User: The target is the peptidase S33 tripeptidyl aminopeptidase-like C-terminal domain-containing protein from Tetrasphaera.

Target sequence: MSIGAASRLATQPSAVVDISGGNDTTPADAAELTSPLLLIGSANDSSTPMTRLREIEKAATNASSVTVREVPGDAHASAIFDGPSGESVLNDIVSFLDEHAAAN

Starting nanobody, numbered sequentially along the chain: QVQLVESGGGLVQAGGSLRLACIASGRTFDILTVAWFRQAPGKEREFVAAIITQIGMTYYGESVKGRFTISRDNAKNTVYLQMNRLKPEDTAVYFCAAVLNIILLSDNPEDYDFWGQGTQVTVSS

In silico complex, binder last:
Amino acid sequence: MSIGAASRLATQPSAVVDISGGNDTTPADAAELTSPLLLIGSANDSSTPMTRLREIEKAATNASSVTVREVPGDAHASAIFDGPSGESVLNDIVSFLDEHAAAN
Amino acid sequence: QVQLVESGGGLVQAGGSLRLACIASGRTFDILTVAWFRQAPGKEREFVAAIITQIGMTYYGESVKGRFTISRDNAKNTVYLQMNRLKPEDTAVYFCAAVLNIILLSDNPEDYDFWGQGTQVTVSS
């Protein structure tokens, strides 16, 4: 189930982090989401350009919050964690989850 | 493509313990969220626990909080569920589930894309 499947459910997730347009997220999927959304991508990612993430951000009009983190470089998806921005991205994810969802 | 295989189920007396394993293969680097669900006969799947594999943050269903512990061994592509102080009410088929490149805090089974075949846990009174 992608971000789009989550947005169509009777129970919305507590928070969503979408990395490099994970699982082919579309603007239509984003429009259905009411939960907090963090979008993460690389400035020069040729597989998922930042323009696609900006379209997702714009379409997420029902989300309770939308944040975009753009990192330098061309890393795609999980490769972002191994790159020079990896530690700061993980810190952003932890901060986002702490703000919008309870850890047990 | 991702494949998940559960193991460790079995028969145990009430008050006992079991440890389940969820072993992943395929695109394992892209698995960011792993969850355990369980399904008792005639009931819907119930969220048990979840872990965010890159950072180790964990979440638990209320019925298991304090008794079950989810953990990971990233070198083995394995997520574990340690189940202590088991009760007859814990009897179910236990499934692990995952989603790629999404960190998802959800207790809804429809939010997860990949599922294991399940392992039976039976707790006798």

Every structure and binding outcome here is a computed prediction, with no measurement behind it.

What does F29T do in the binder's CDR1?

Advisor: Binder F29 only grazes target S78, and predicted binding is unchanged by the mutation. Threonine keeps that faint contact, while binder N101 gains one with target A77. The aromatic ring appears dispensable. The starting design remains the baseline for comparison.

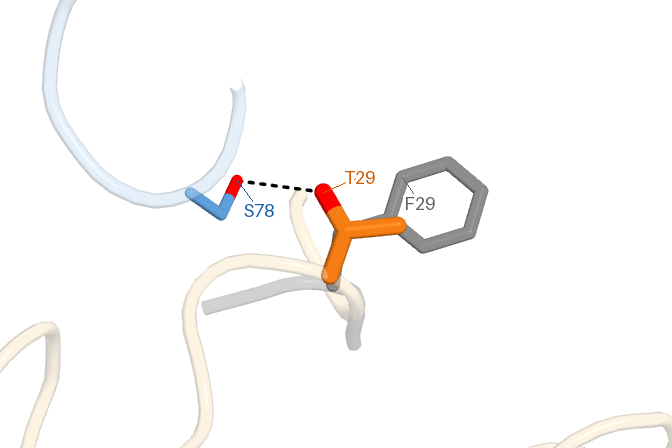
F29T beside target S78, with the old side chain gray, the new one orange and target residues blue. Here and below, any dashes link polar atoms that lie close in one sampled model; the description keeps to bonds found in a majority of the models.

User: What if F29T comes with E110Y and D113Q in CDR3?

Advisor: Binder E110 rests against target M1 and L9, and binder D113 hydrogen-bonds to target N23 and the M1 backbone. This mutant ranks better and becomes the baseline. T29 now makes a backbone hydrogen bond to target S78, Y110 just brushes target M1, and Q113 keeps only the bond to target N23. Binder N101 again meets target A77. F29T alone is neutral, so the gain probably needs at least one CDR3 mutation, though the contacts don't show why.

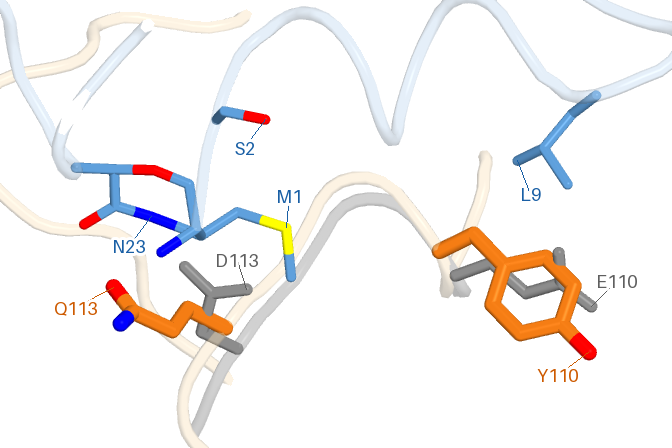
D113Q and E110Y with target M1, S2, L9 and N23.

User: How about N101M, I102L and S106I in CDR3?

Advisor: Binder N101 pairs its backbone with target I19, I102 lies against target D18 and G22, and S106 contacts target P13. The mutant ranks far worse and cannot be placed reliably on the target. The mutations may disturb the stretch of CDR3 that pairs with the target's strand, but their effects can't be separated.

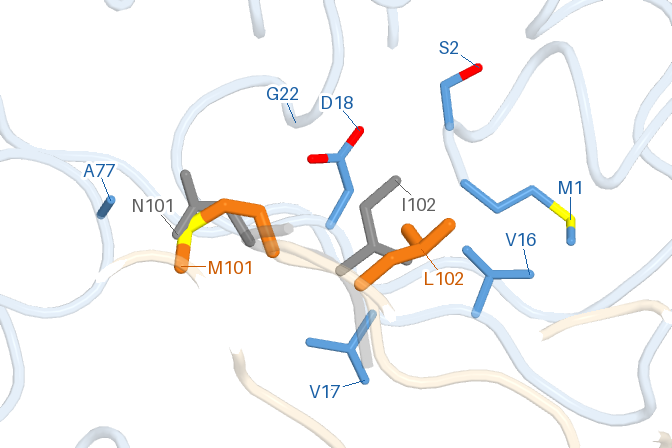
I102L and N101M with target residues including V17, D18, G22 and A77.

User: What happens with I103F?

Advisor: Binder I103, in that same stretch, pairs its backbone with target V17 and nestles against target V17, I93 and L97. Predicted affinity falls sharply. Phenylalanine keeps those contacts and also reaches target I19 and F81, so lost contacts are not the explanation. The rigid ring may be too bulky for this hydrophobic space between strand and helix.

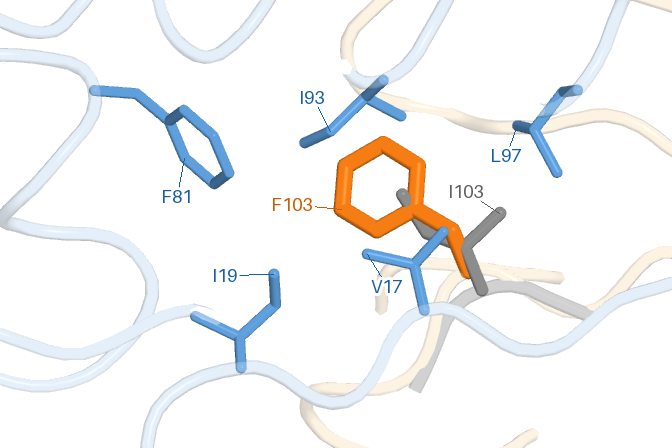
I103F among target V17, I19, F81, I93 and L97.

User: And T29L with S106W and N108W?

Advisor: Binder T29 has its backbone bond to target S78, while in CDR3, S106 meets target P13 and N108 skims target T11. Predicted binding is greatly reduced, and no dependable arrangement of the complex emerges. Two tryptophans may crowd the target loop around P13, though T29L could also contribute.

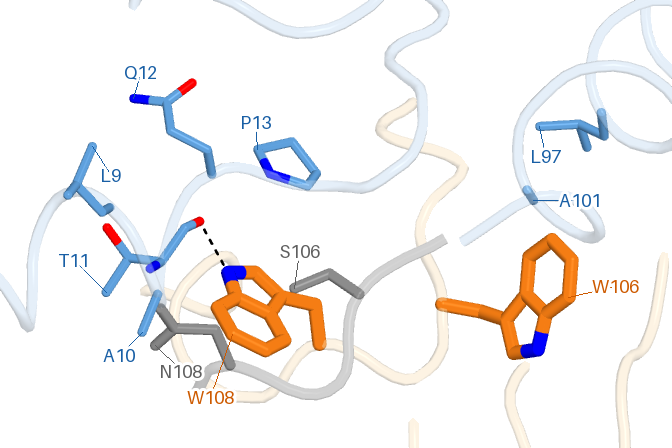
N108W and S106W with target L9 through P13, L97 and A101.

User: What do L100Y, N108L and Y112K do in CDR3?

Advisor: Binder L100 lightly touches target G22 and N23, N108 skims target T11, and Y112 has no consistent partner. The mutant ranks worse. Y100 and L108 stay peripheral, while K112 gains a backbone hydrogen bond to target N23 and a salt bridge with target D29. However, the binder shifts, bringing its I55 onto target L90 and taking its L32 off target F81. The new charge pair may come at the expense of the overall fit.

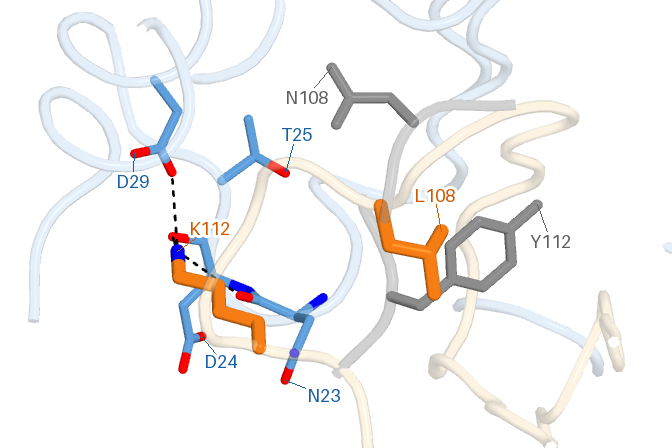
N108L and Y112K near target N23, D24, T25 and D29, with the old binder overlaid on the new pose.

User: What about Q54R in CDR2, with D111M and Q113D in CDR3?

Advisor: Binder Q54 leans on target F81, D111 grazes target M1, A5 and P13, and Q113 bonds to target N23. Predicted affinity rises, and all three mutations enter the baseline. R54 keeps the contact with target F81 and adds a salt bridge to target D82. M111 settles against target A6, and D113 regains target M1. Binder T29 still bonds to target S78, though no longer through its backbone. Charge pairing and added nonpolar contact plausibly both help, but this mutant isolates neither.

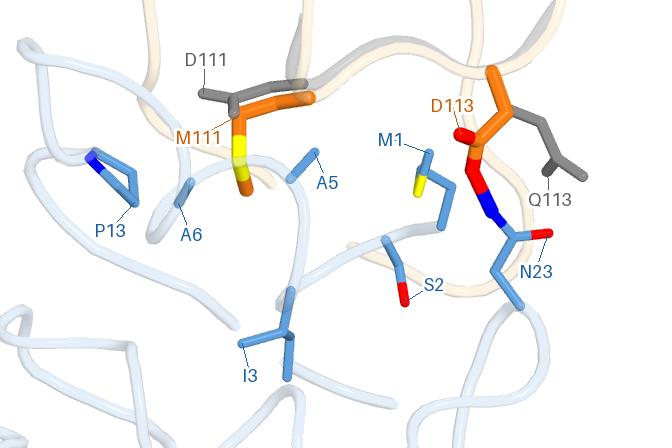
D111M and Q113D with target residues including M1, A6, P13 and N23.

User: How does the combination of I103W, N108P and D113E fare?

Advisor: Binder I103 sits against target V17, I93 and L97. N108 contacts target L9 and bonds to the target's T11 backbone, and D113 engages target M1 and N23. This mutant ranks far worse. W103 spreads to target I19, F81 and L90 but leaves L97. P108 lies along target T11 to P13 without the hydrogen bond, and E113 has no stable contact. Crowding at 103 and lost polar contacts are both possible causes.

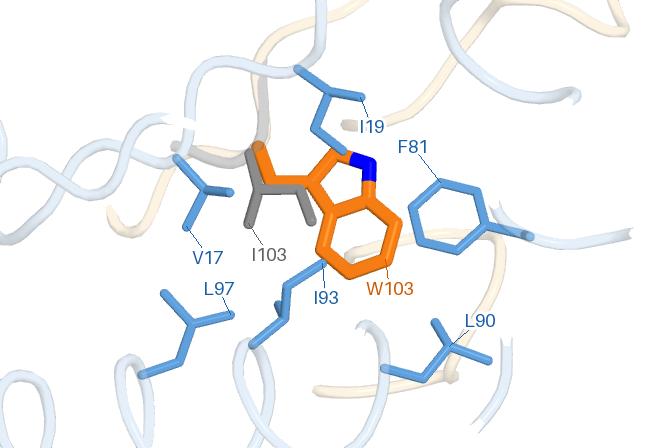
I103W among target V17, I19, F81, L90, I93 and L97.

User: What does L105V do in CDR3?

Advisor: Binder L105 pairs its backbone with target S14 and A15 and also touches target L97 and A101. Predicted binding is improved, so V105 joins the baseline. Valine keeps the pairing and the contact with target A101. Binder Y59, in CDR2, now bonds to the target's A101 backbone and rests against target A101 and A103. Binder residues 103 and 105 both lose target L97, and T29 loses its bond to target S78. Valine's preference for strands may help, and its shorter side chain may let the target's C-terminal tail settle against CDR2.

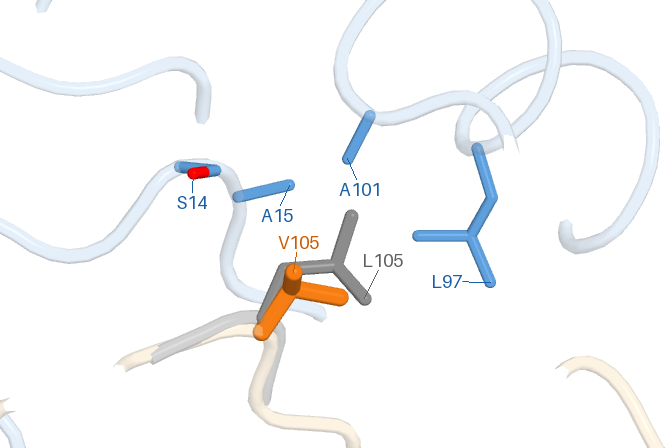
L105V with target S14, A15, L97 and A101.

User: And I103W by itself?

Advisor: Binder I103 now contacts target V17 and I93. With tryptophan, predicted affinity falls steeply. The backbone pairing survives and the ring adds target I19, F81 and L90, but binder L32 loses target F81, I102 loses target G22, and Y59 loses its bond to target A101. An oversized side chain seems to unsettle the surrounding interface.

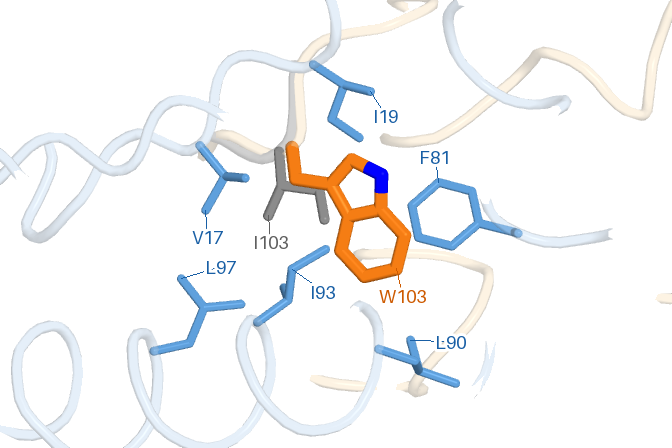
I103W with target V17, I19, F81, L90, I93 and L97.

User: What comes of D30N in CDR1, together with R54Q and V105L?

Advisor: Binder D30 hydrogen-bonds to target S78, R54 bridges to target D82, and V105 pairs with target S14 and A15. The result ranks far worse. N30 keeps its bond, but Q54 lacks the salt bridge. L105 regains target L97, while binder Y59 loses the target's tail. The two reversions are the likelier causes, although D30N is not tested alone.

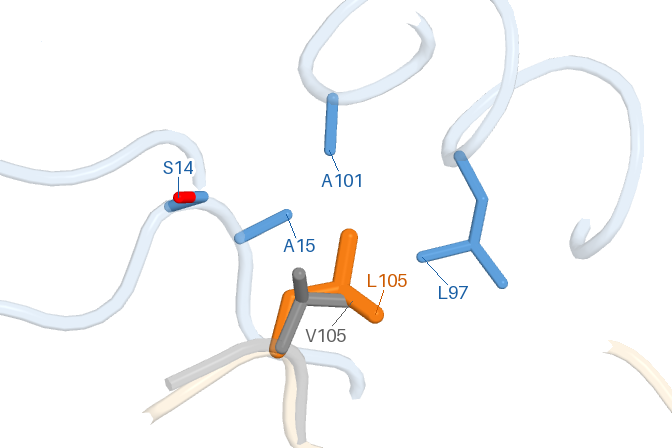
V105L with target S14, A15, L97 and A101.

User: What is the effect of D107S in CDR3?

Advisor: Binder D107 has only a glancing contact with target T11. Predicted binding is unchanged, and the baseline keeps D107. Serine touches the same residue just as lightly, suggesting that the charge matters little here.

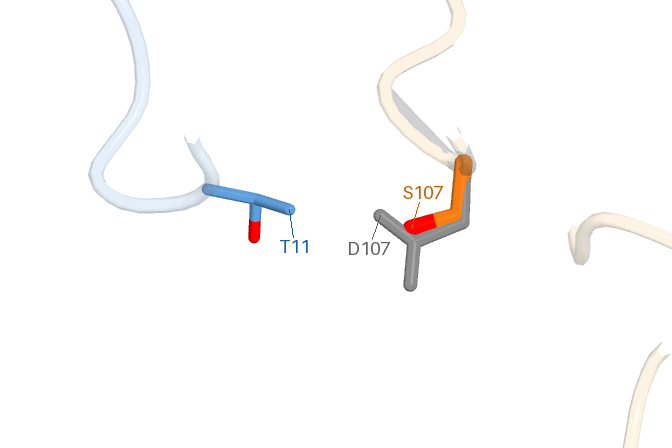
D107S beside target T11.

User: And its neighbor, with S106Y?

Advisor: Binder S106 rests on target P13. This mutant ranks worse. Tyrosine covers target T11 to P13 and bonds to the T11 backbone, but binder N108 loses its own bond there, and binder M111 loses target P13. The ring apparently displaces its neighbors without making up for them.

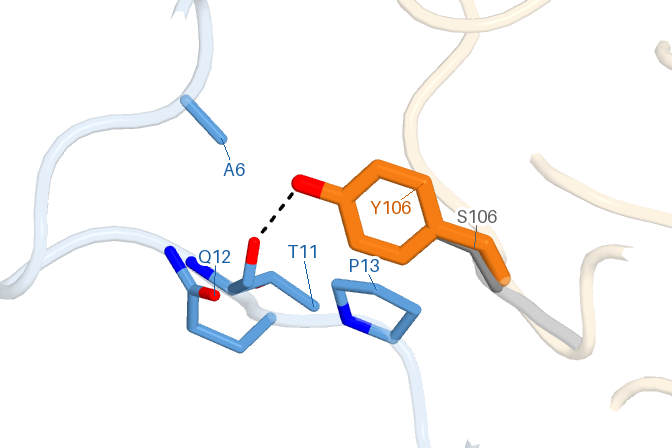
S106Y with target A6, T11, Q12 and P13.

User: How does Y112P compare?

Advisor: Binder Y112 only brushes target M1. Predicted binding is reduced. Proline keeps that light touch and binder I102 gains target S2, but binder M111 loses target A6 and P13, and D113 loses its bond to target N23. Proline's constrained backbone probably mispositions the residues on either side.

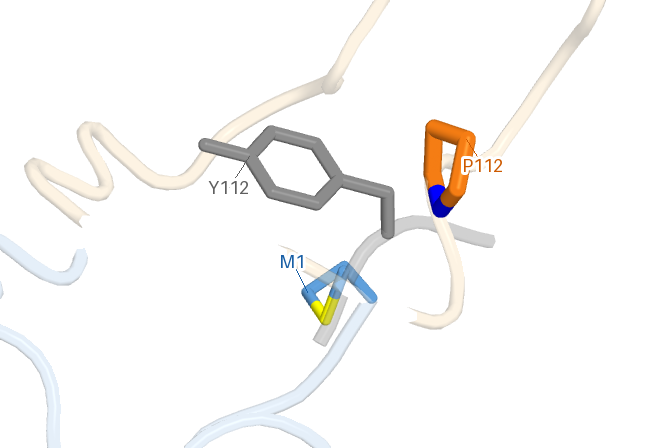
Y112P beside target M1.

User: What about R54A?

Advisor: Binder R54 lies against target F81 and pairs with target D82. Predicted affinity falls a long way. Alanine loses both and only grazes target L90. Binder Y59, Y60 and K65 also lose contacts with the target's tail, despite some gains elsewhere. Arginine's reach and positive charge probably help hold CDR2 in place.

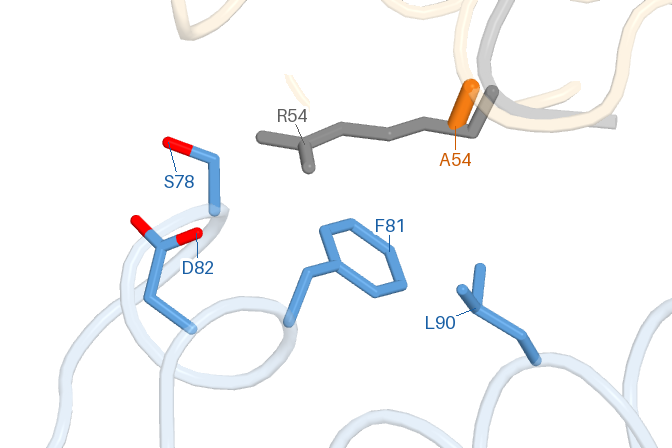
R54A with target S78, F81, D82 and L90.

User: And R54E with I103L and V105L?

Advisor: Binder R54 engages target F81 and D82, I103 contacts target V17 and I93, and V105 pairs with target S14 and A15. The mutant ranks far worse. E54 puts a negative charge near target D82, L103 adds target I19, and L105 loses the backbone pairing. Repulsion and a loosened strand are plausible causes, but their shares are unknown.

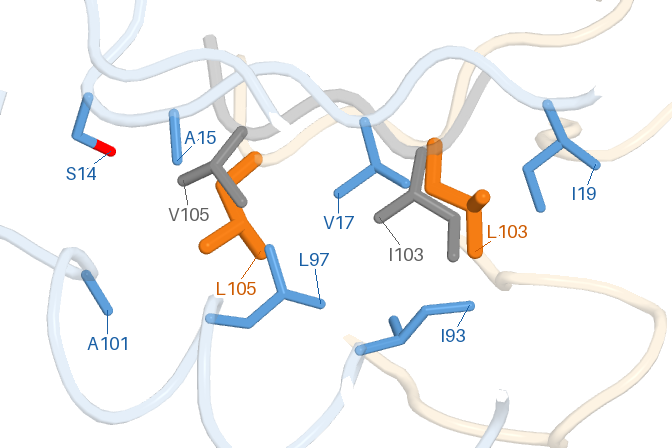
I103L and V105L with target S14, A15, V17, I19, I93, L97 and A101.

User: What does I103L do alone?

Advisor: Binder I103 again starts against target V17 and I93. Predicted binding is reduced. Leucine keeps both and adds target L97, while binder R54 meets target L90 and loses its salt bridge to target D82. Leucine and isoleucine are the same size, so branching probably matters, perhaps by altering how the binder sits.

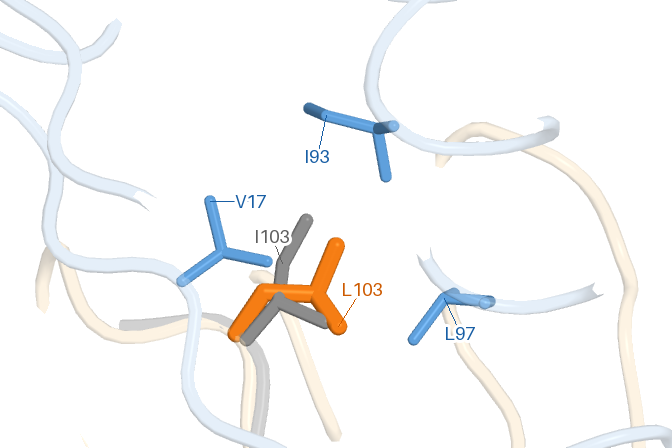
I103L with target V17, I93 and L97.

User: How about D30S?

Advisor: Binder D30 hydrogen-bonds to target S78. The mutant ranks about the same, so D30 stays. Serine makes only a faint contact there, which suggests that this bond contributes little.

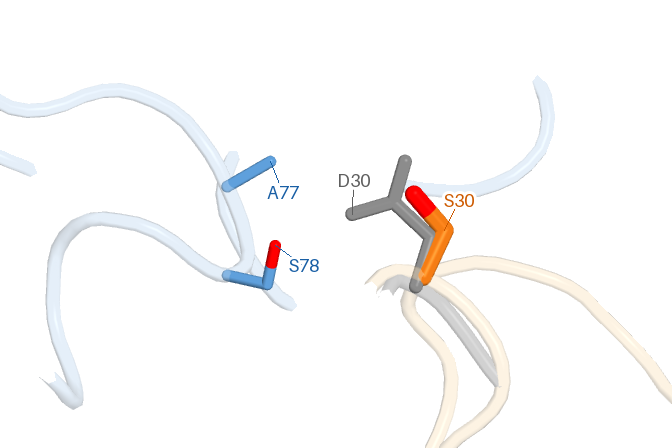
D30S with target A77 and S78.

User: Which design ranks best overall?

Advisor: The baseline carrying F29T, Q54R, L105V, E110Y and D111M, with position 113 back at its original aspartate. It ranks far better than the start, and its interface is predicted with confidence.

Its sequence is: QVQLVESGGGLVQAGGSLRLACIASGRTTDILTVAWFRQAPGKEREFVAAIITRIGMTYYGESVKGRFTISRDNAKNTVYLQMNRLKPEDTAVYFCAAVLNIILVSDNPYMYDFWGQGTQVTVSS

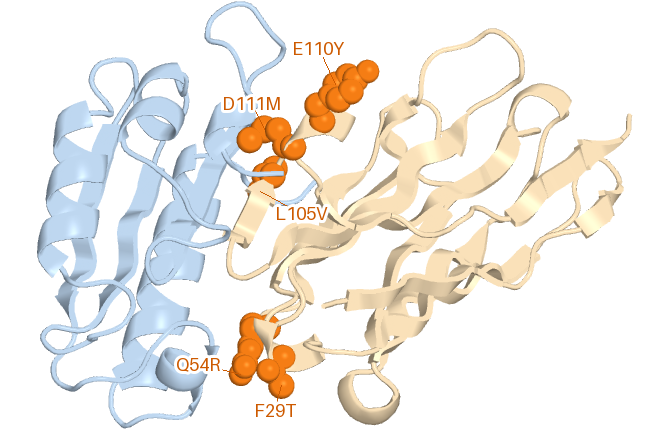
The whole final complex, with the target pale blue, the binder pale orange and side chains that differ from the start as orange spheres.

User: What does this target want from a binder?

Advisor: The predictions favor a CDR3 that runs along the target's strand, with binder N101, I103 and V105 pairing through their backbones with target I19, V17, A15 and S14. Compact, beta-branched hydrophobic side chains suit this stretch: isoleucine at 103 and valine at 105. Leucine ranks worse at either, and aromatic rings at 103 rank far worse despite touching more of the target.

At binder position 54 they favor arginine, which lies on target F81 and pairs with target D82. Around these anchors, binder T58, Y59, Y60 and K65 hold the target's C-terminal tail, while binder M111 and D113 offer nonpolar contact and hydrogen bonding at its N-terminus, though their separate contributions are untested. Binder positions 29, 30 and 107 tolerate the small polar replacements tried.

The predictions argue against a short or acidic residue at binder position 54, bulk at 103 or 106, and proline at 112. An added contact is best judged alongside whatever the rest of the interface gives up for it.